# Nanobody substitutions against a WWE domain-containing protein

The surface covered by the binder consisted of strands and adjoining loops, with aromatic side chains lying beside charged and small polar ones. It belonged to the target, a WWE domain-containing protein from Cunninghamellaceae, and the binder was a 119-residue nanobody (VHH). All structures and binding outcomes here were computed, and none was measured experimentally.

Target sequence: MANNAEWVYAMGSSWNRYDSSTIKQIEYLWMRNASGWIKSKSFHSDFIYIDTNDLSMTYGSYTYVIARRCA

Starting nanobody: EVQLQESGGGLVQAGGSLRLSCAASGRTSSIIVTGWFRQAPGKEREFVAEIKIRSGRTYYADSVKGRFTISRDNAKNTVYLQMNSLKPEDTAVYYCAAFASSDGKTAYWGQGTQVTVSS

Predicted starting complex, target first:
């Protein structure tokens, strides 16, 4: 599943896909049991904080649930 | 609420050293990780280093490994960036950022401190 994994974030009742570069960065953190800052084109090339323990993404004062899917 | 204030920037000759400080105030016990970022004129902001506040675990961008050290003093609610062997390409505004988690998760950013490395 790792090769075809994708990452999504919840916004209201909808799941939104990240761009492919962001997906690769989140997958890298996930595979290493790590959390950290990544730069995301999906968020205006700003830094977001990915928490792989809580499966969340934080951008400023907003927090989104994230999920890993097999594509 | 958390407020971050950077200090310690300035002008330094290539090969020199500076230590930056990121002082946190407010609900500082909620801070889980503090990081340093930098942005040179006309370039995108880039990650420099981070430290997990409880464990002390650190991570560095490849461009600064071996030259920069991030550390913490939890009693002072301050995170430091010791910058050694400075190069002109290290010239940038340096920002600290903190990820805080309590019942809600929030990322906070400081105002920045200028570092200028002359050749």
């Amino acid at each position: 599943m790792a090769n075809n994994a994708e990452w999504v974030y919840a916004m209201g009742s909808s799941w939104n896909r990240y761009d492919s570069s962001t997906i690769k960065q989140i997958e890298y953190l996930w595979m290493r049991n790590a959390s950290g800052w990544i730069k995301s084109k999906s968020f205006h090339s700003d830094f977001i904080y990915i928490d792989t323990n809580d499966l969340s993404m934080t951008y400023g004062s907003y927090t989104y649930v994230i999920a890993r899917r097999c594509a | 609420e958390v407020q971050l204030q950077e200090s310690g920037g300035g002008l330094v000759q290539a090969g020199g050293s500076l230590r930056l400080s990121c002082a946190a105030s407010g609900r500082t016990s909620s801070i889980i990780v503090t990081g340093w970022f930098r942005q040179a004129p006309g370039k995108e902001r880039e990650f420099v280093a981070e430290i997990k506040i409880r464990s002390g675990r650190t991570y560095y961008a490849d461009s600064v490994k071996g030259r920069f050290t991030i550390s913490r003093d939890n009693a002072k609610n301050t995170v430091y960036l010791q910058m050694n062997s400075l190069k002109p390409e290290d010239t940038a505004v340096y920002y600290c950022a903190a990820f805080a988690s309590s019942d809600g998760k929030t990322a906070y950013w400081g105002q920045g401190t200028q570092v200028t490395v002359s050749s």

Residues are numbered sequentially along each chain, not by an antibody scheme. Each round made substitutions in the baseline, the best nanobody up to that point, and was compared with it.

## Round 1: A107L

Ala107 in the binder's CDR3 rested against target Trp37 and formed a backbone hydrogen bond with target Gly60. With leucine there, predicted affinity increased, and the variant became the baseline. Leu107 kept both contacts and reached target Ile48, Tyr49 and Thr58, probably filling space that alanine left empty. Binder Glu50 also gained a hydrogen bond to Trp37.

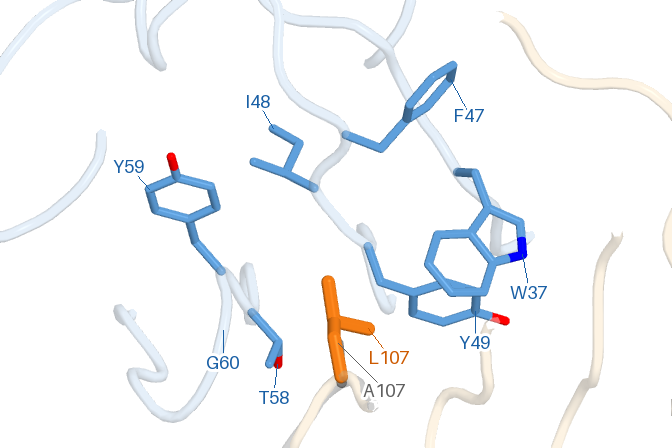
A107L near target Trp37, Tyr49 and Thr58, with the old side chain gray, the new one orange and target residues blue. Only one of the repeated predictions is pictured each time, with dashes for its possible hydrogen bonds; a bond that most other predictions lack is treated as absent in the text.

## Round 2: V33F + L107I

Val33 in CDR1 touched target Trp37 and Tyr49, which Leu107 also contacted. The variant ranked far lower and had no reliable modelled placement on the target. Either the bulky ring or the altered branching could have been responsible.

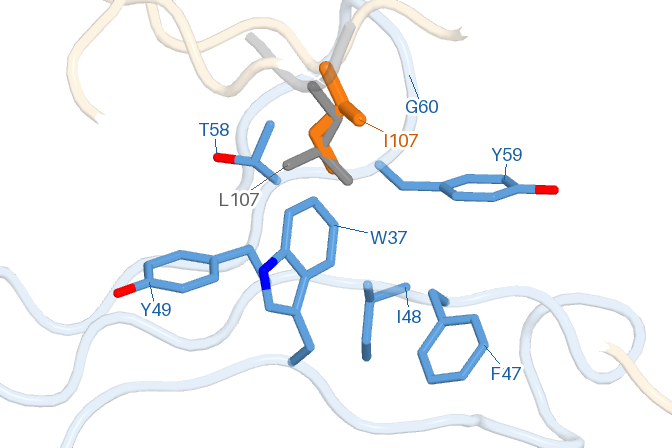
L107I beside target Trp37, Ile48, Tyr49 and Thr58.

## Round 3: V33I + T106Y

Val33 again changed, together with Thr106 in CDR3, which lay against target Ser61. Predicted affinity fell sharply, and the binding mode became uncertain. Both side chains grew, so crowding was plausible at either position.

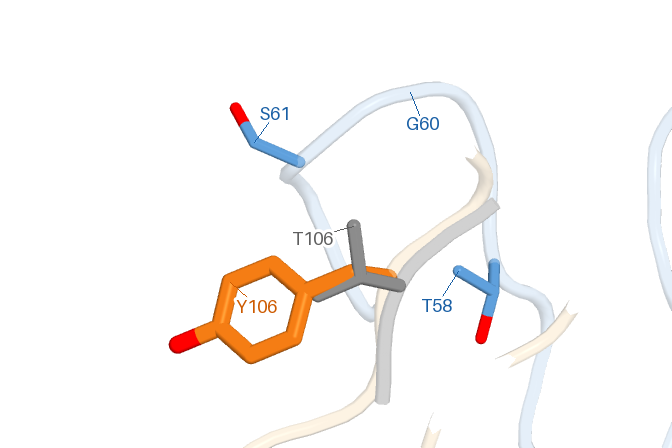
T106Y near target Thr58, Gly60 and Ser61.

## Round 4: K105T + L107S

Lys105 in CDR3 formed a salt bridge with target Asp54 and touched Asp51, Thr58 and Thr63, while Leu107 covered the patch around target Trp37. The pair was expected to reduce affinity greatly. No dependable complex emerged, perhaps because a positive charge and a hydrophobic side chain were removed at once.

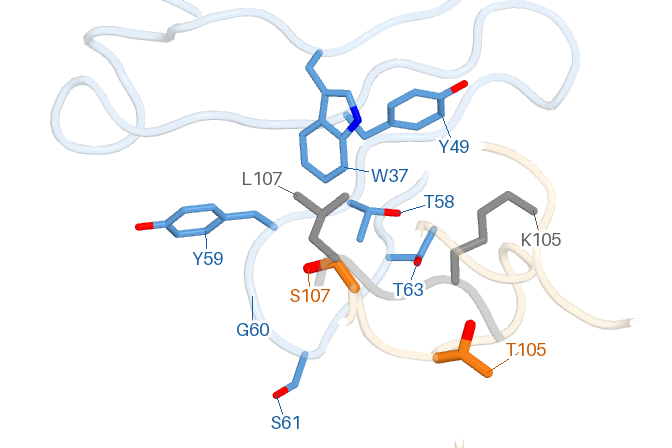
K105T + L107S with target Trp37, Tyr49, Thr58 and Thr63.

## Round 5: G104T + T106V

Gly104 in CDR3 had no persistent target contact, and Thr106 touched target Ser61. This variant ranked higher and replaced the baseline. Thr104 also lacked a lasting contact and Val106 still met Ser61, so the contacts did not explain the gain. Replacing the flexible glycine may have steadied the loop.

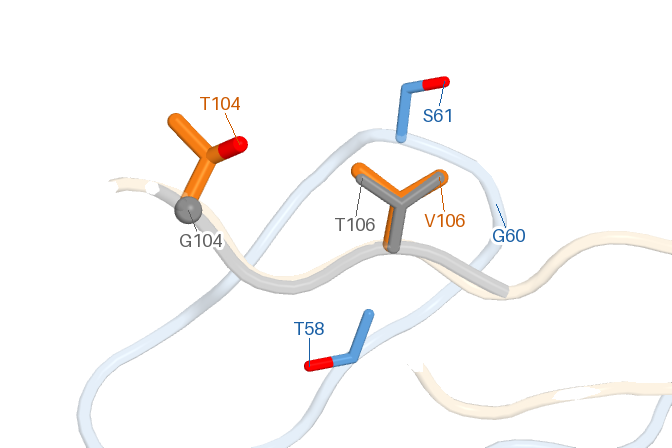
G104T + T106V near target Thr58, Gly60 and Ser61.

## Round 6: F99T + K105R

Phe99 in CDR3 lay against target Trp37, Tyr49 and Thr58, and Lys105 now formed salt bridges with target Asp51 and Asp54. Predicted affinity decreased steeply, leaving no trustworthy pose. Arginine preserved the charge, so its different shape or the more polar residue at 99 may have been the cause.

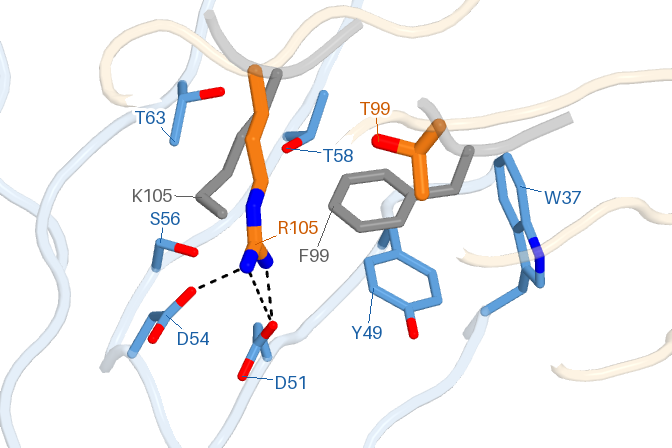
F99T + K105R with target Trp37, Tyr49, Asp51 and Asp54.

## Round 7: V33I + F99Y

Binder Val33 and Phe99 both touched target Tyr49. With isoleucine and tyrosine in their places, the design ranked much lower and could not be positioned reliably. The added methyl and hydroxyl groups were small, which suggested little spare room at one or both positions.

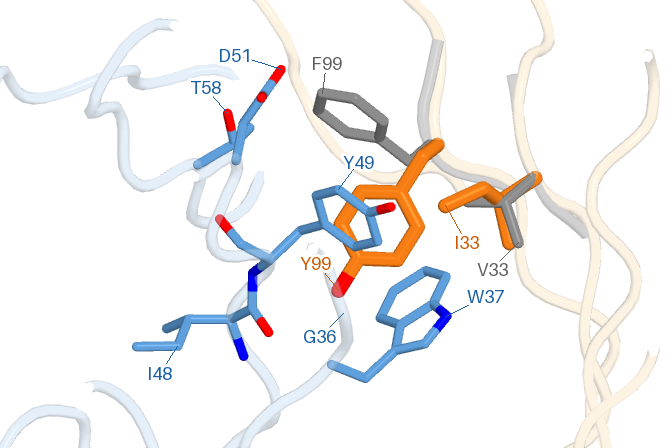
V33I + F99Y laid onto the baseline's pose, near target Trp37, Tyr49 and Asp51.

## Round 8: F99N

The Phe99 ring, which spanned target Trp37, Tyr49 and Thr58, gave way to a small amide. This substitution was expected to reduce affinity. Asn99 kept only the Tyr49 contact, and binder Lys52 lost its hydrogen bond to that tyrosine, although Lys105 gained one to target Ser56. A polar side chain probably suited this aromatic patch less well.

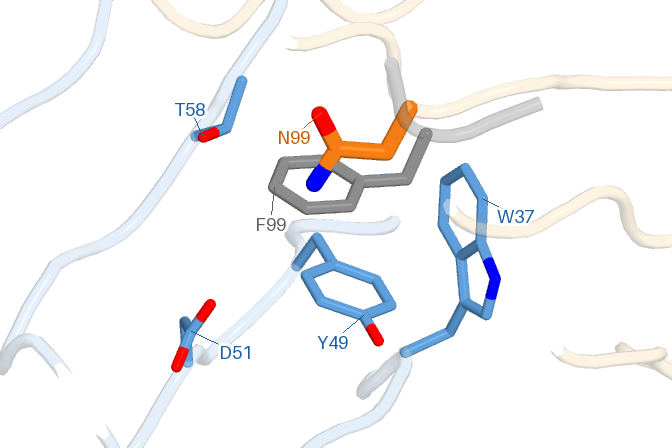
F99N beside target Trp37, Tyr49, Asp51 and Thr58.

## Round 9: F99V + S101N

Phe99 was replaced again, this time along with Ser101, a CDR3 residue with no stable target contact. Predicted affinity increased, and both substitutions were carried forward. Val99 touched target Trp37 and Tyr49 but not Thr58, while Asn101 stayed clear of the interface. Binder Glu50 settled against Trp37, and the Lys52 and Lys105 hydrogen bonds changed as in round 8. A compact nonpolar residue seemed sufficient at 99, though Asn101 may have contributed indirectly.

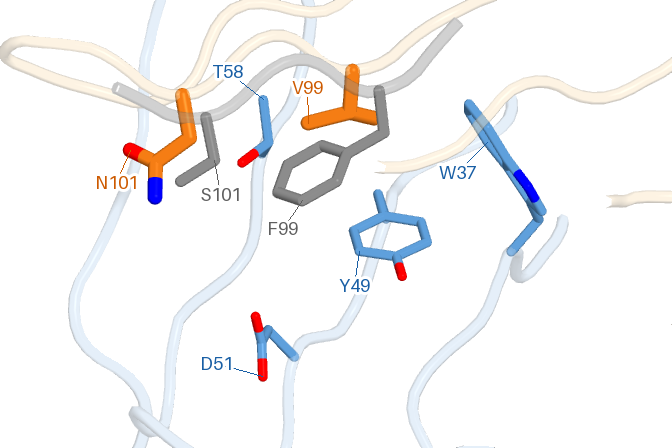
F99V + S101N near target Trp37, Tyr49 and Thr58.

## Round 10: K52G + L107Q

Lys52 in CDR2 was hydrogen-bonded to the backbone of target Ser35, and Leu107 touched target Trp37 and Gly60. The combination was expected to enhance affinity and became the baseline. Gly52 made no lasting contact, while Gln107 kept the Gly60 backbone bond and formed hydrogen bonds with Trp37 and the backbone of target Phe47. These may have offset lost contacts, including that of binder Trp109 with target Phe47, but neither substitution was tested alone.

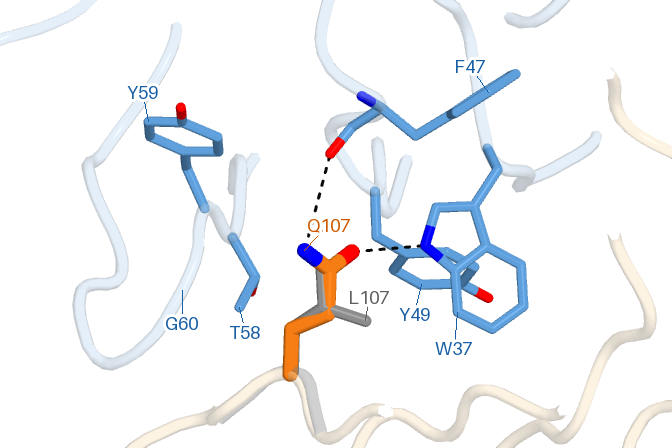
L107Q with target Trp37, Phe47 and Gly60.

## Round 11: E50D + Q107I

Glu50 in CDR2 lay against target Trp37 and bonded to its backbone, while Gln107 bonded to target Trp37, Phe47 and Gly60. The variant ranked higher and was adopted as the baseline. The shorter Asp50 still touched and hydrogen-bonded to Trp37. Ile107 kept the Gly60 bond and exchanged the other polar contacts for packing against Trp37 and target Thr58, and binder Phe47 regained contact with Trp37. A closer fit around the tryptophan was a possible explanation, although binder Val33 and Ala97 no longer touched it.

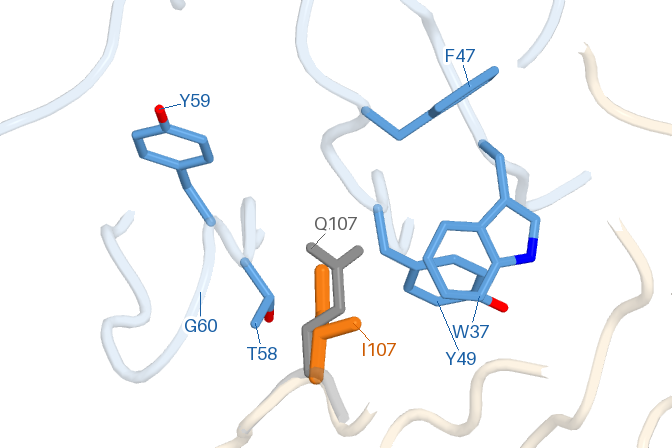
Q107I with target Trp37, Phe47, Thr58 and Gly60.

## Round 12: V99W + I107L

Val99 contacted target Trp37 and Tyr49, and Ile107 contacted target Trp37 and Thr58. Predicted affinity dropped markedly. Yet Trp99 additionally reached target Asp51 and hydrogen-bonded to Thr58, and Leu107 added packing with target Ile48 and Gly60. The wider contacts did not account for the loss, which may have reflected strain from the large indole.

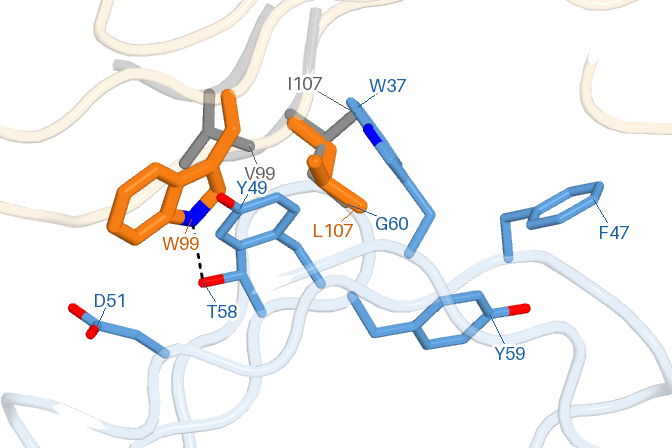
V99W + I107L near target Trp37, Tyr49, Asp51 and Thr58.

## Round 13: K105A + V106I

Lys105 paired with target Asp51 and Asp54 and hydrogen-bonded to Ser56, while Val106 touched target Ser61. This design ranked far below the baseline. Ile106 preserved the Ser61 contact, but Ala105 retained only a contact with target Thr58 and the backbone bond to Thr63. Loss of the salt bridges was the likeliest cause, and a new bond from binder Thr104 to Thr63 did not compensate.

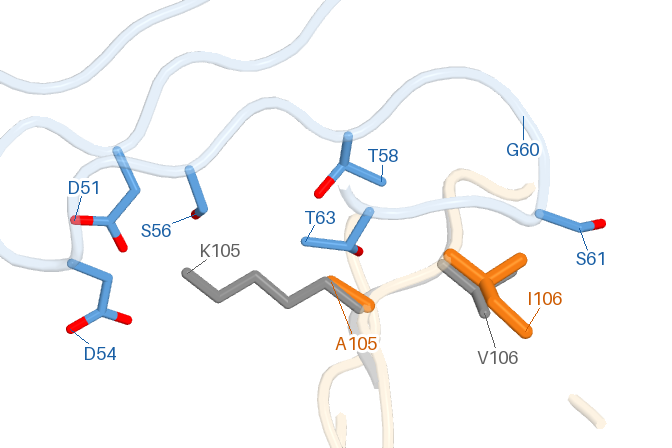
K105A + V106I with target Asp51, Asp54, Ser56 and Ser61.

## Round 14: I107L

Ile107, seated against target Trp37 and Thr58, was exchanged for its isomer. Predicted affinity decreased. Leu107 kept Trp37 and the Gly60 backbone bond, but lay against Gly60 instead of Thr58, suggesting that isoleucine's branching fitted this baseline better. The milder loss than in round 12 implied that Trp99 had carried its own penalty.

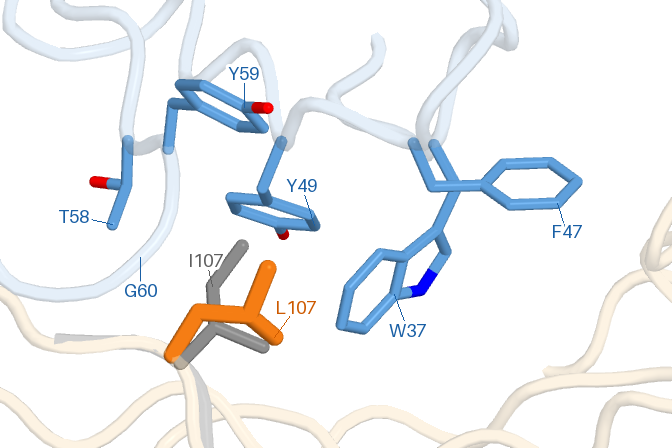
I107L beside target Trp37, Thr58 and Gly60.

## Round 15: V33Y + I107V

Val33 touched target Tyr49, and Ile107 met target Trp37 and Thr58. The two substitutions were expected to reduce affinity substantially. Tyr33 and Val107 kept the same partners, so the contacts offered no clear explanation. Every enlargement at 33 had accompanied a large decline, though always with a second substitution.

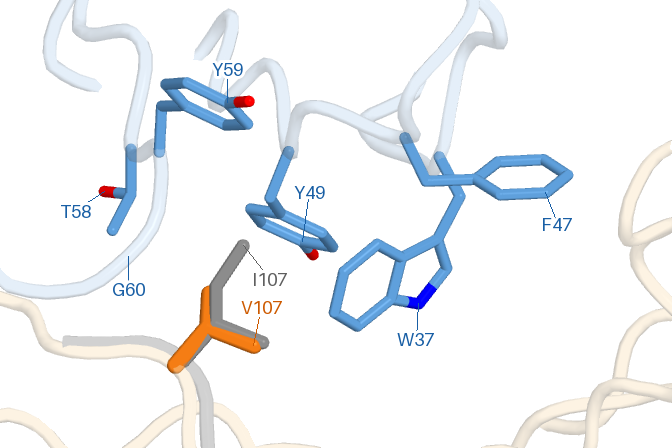
I107V near target Trp37, Thr58 and Gly60.

## Round 16: Y59D + V99G

Binder Tyr59 in CDR2 only grazed target Ala34 and Ser35, whereas Val99 sat against target Trp37 and Tyr49. The variant ranked far lower, with no credible bound arrangement. Glycine probably left the aromatic patch uncovered and loosened CDR3, though the new charge at 59 could also have mattered.

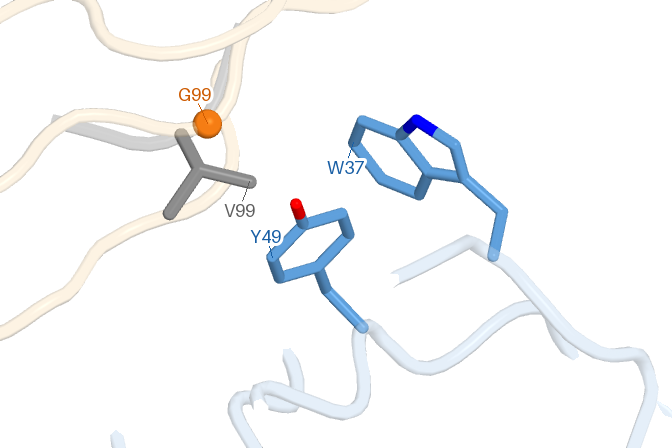
V99G beside target Trp37 and Tyr49.

## The best design and what the target favored

The round 11 design was the best overall, carrying E50D + K52G + F99V + S101N + G104T + T106V + A107I. It ranked far higher than the starting nanobody, and its interface was predicted with confidence.

Final nanobody: EVQLQESGGGLVQAGGSLRLSCAASGRTSSIIVTGWFRQAPGKEREFVADIGIRSGRTYYADSVKGRFTISRDNAKNTVYLQMNSLKPEDTAVYYCAAVANSDTKVIYWGQGTQVTVSS

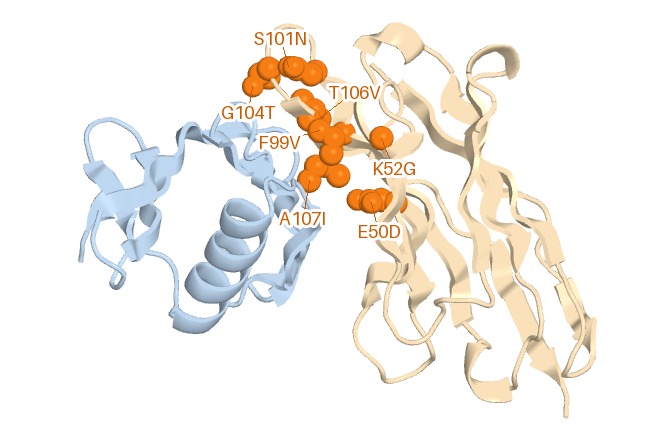
The final complex, with the target pale blue, the binder pale orange and the side chains that differ from the start as orange spheres.

The predictions favored compact, mostly nonpolar cover for the target's aromatic patch. Binder Val33 and Val99 met target Tyr49, while Val99, Ile107 and the hydrogen-bonding Asp50 surrounded target Trp37. At 107, isoleucine outranked leucine directly, and glutamine was accommodated when it found hydrogen-bond partners. The backbone bond from 107 to target Gly60 persisted in every baseline, with Val106 beside target Ser61 in the later ones.

Target Asp51 and Asp54 appeared to call for lysine at 105, since designs with threonine, alanine or even arginine there all ranked far lower. The framework supplied the remaining contacts and was never varied: binder Phe37 and Phe47 lay against target Trp37 and Phe47, and binder Glu44 and Arg45 engaged target Lys39.

The predictions disfavored enlarging Val33, replacing Lys105, and placing polar residues, glycine or tryptophan at 99. Most of that evidence came from paired substitutions, so it marked these changes as risks without establishing the cost of each.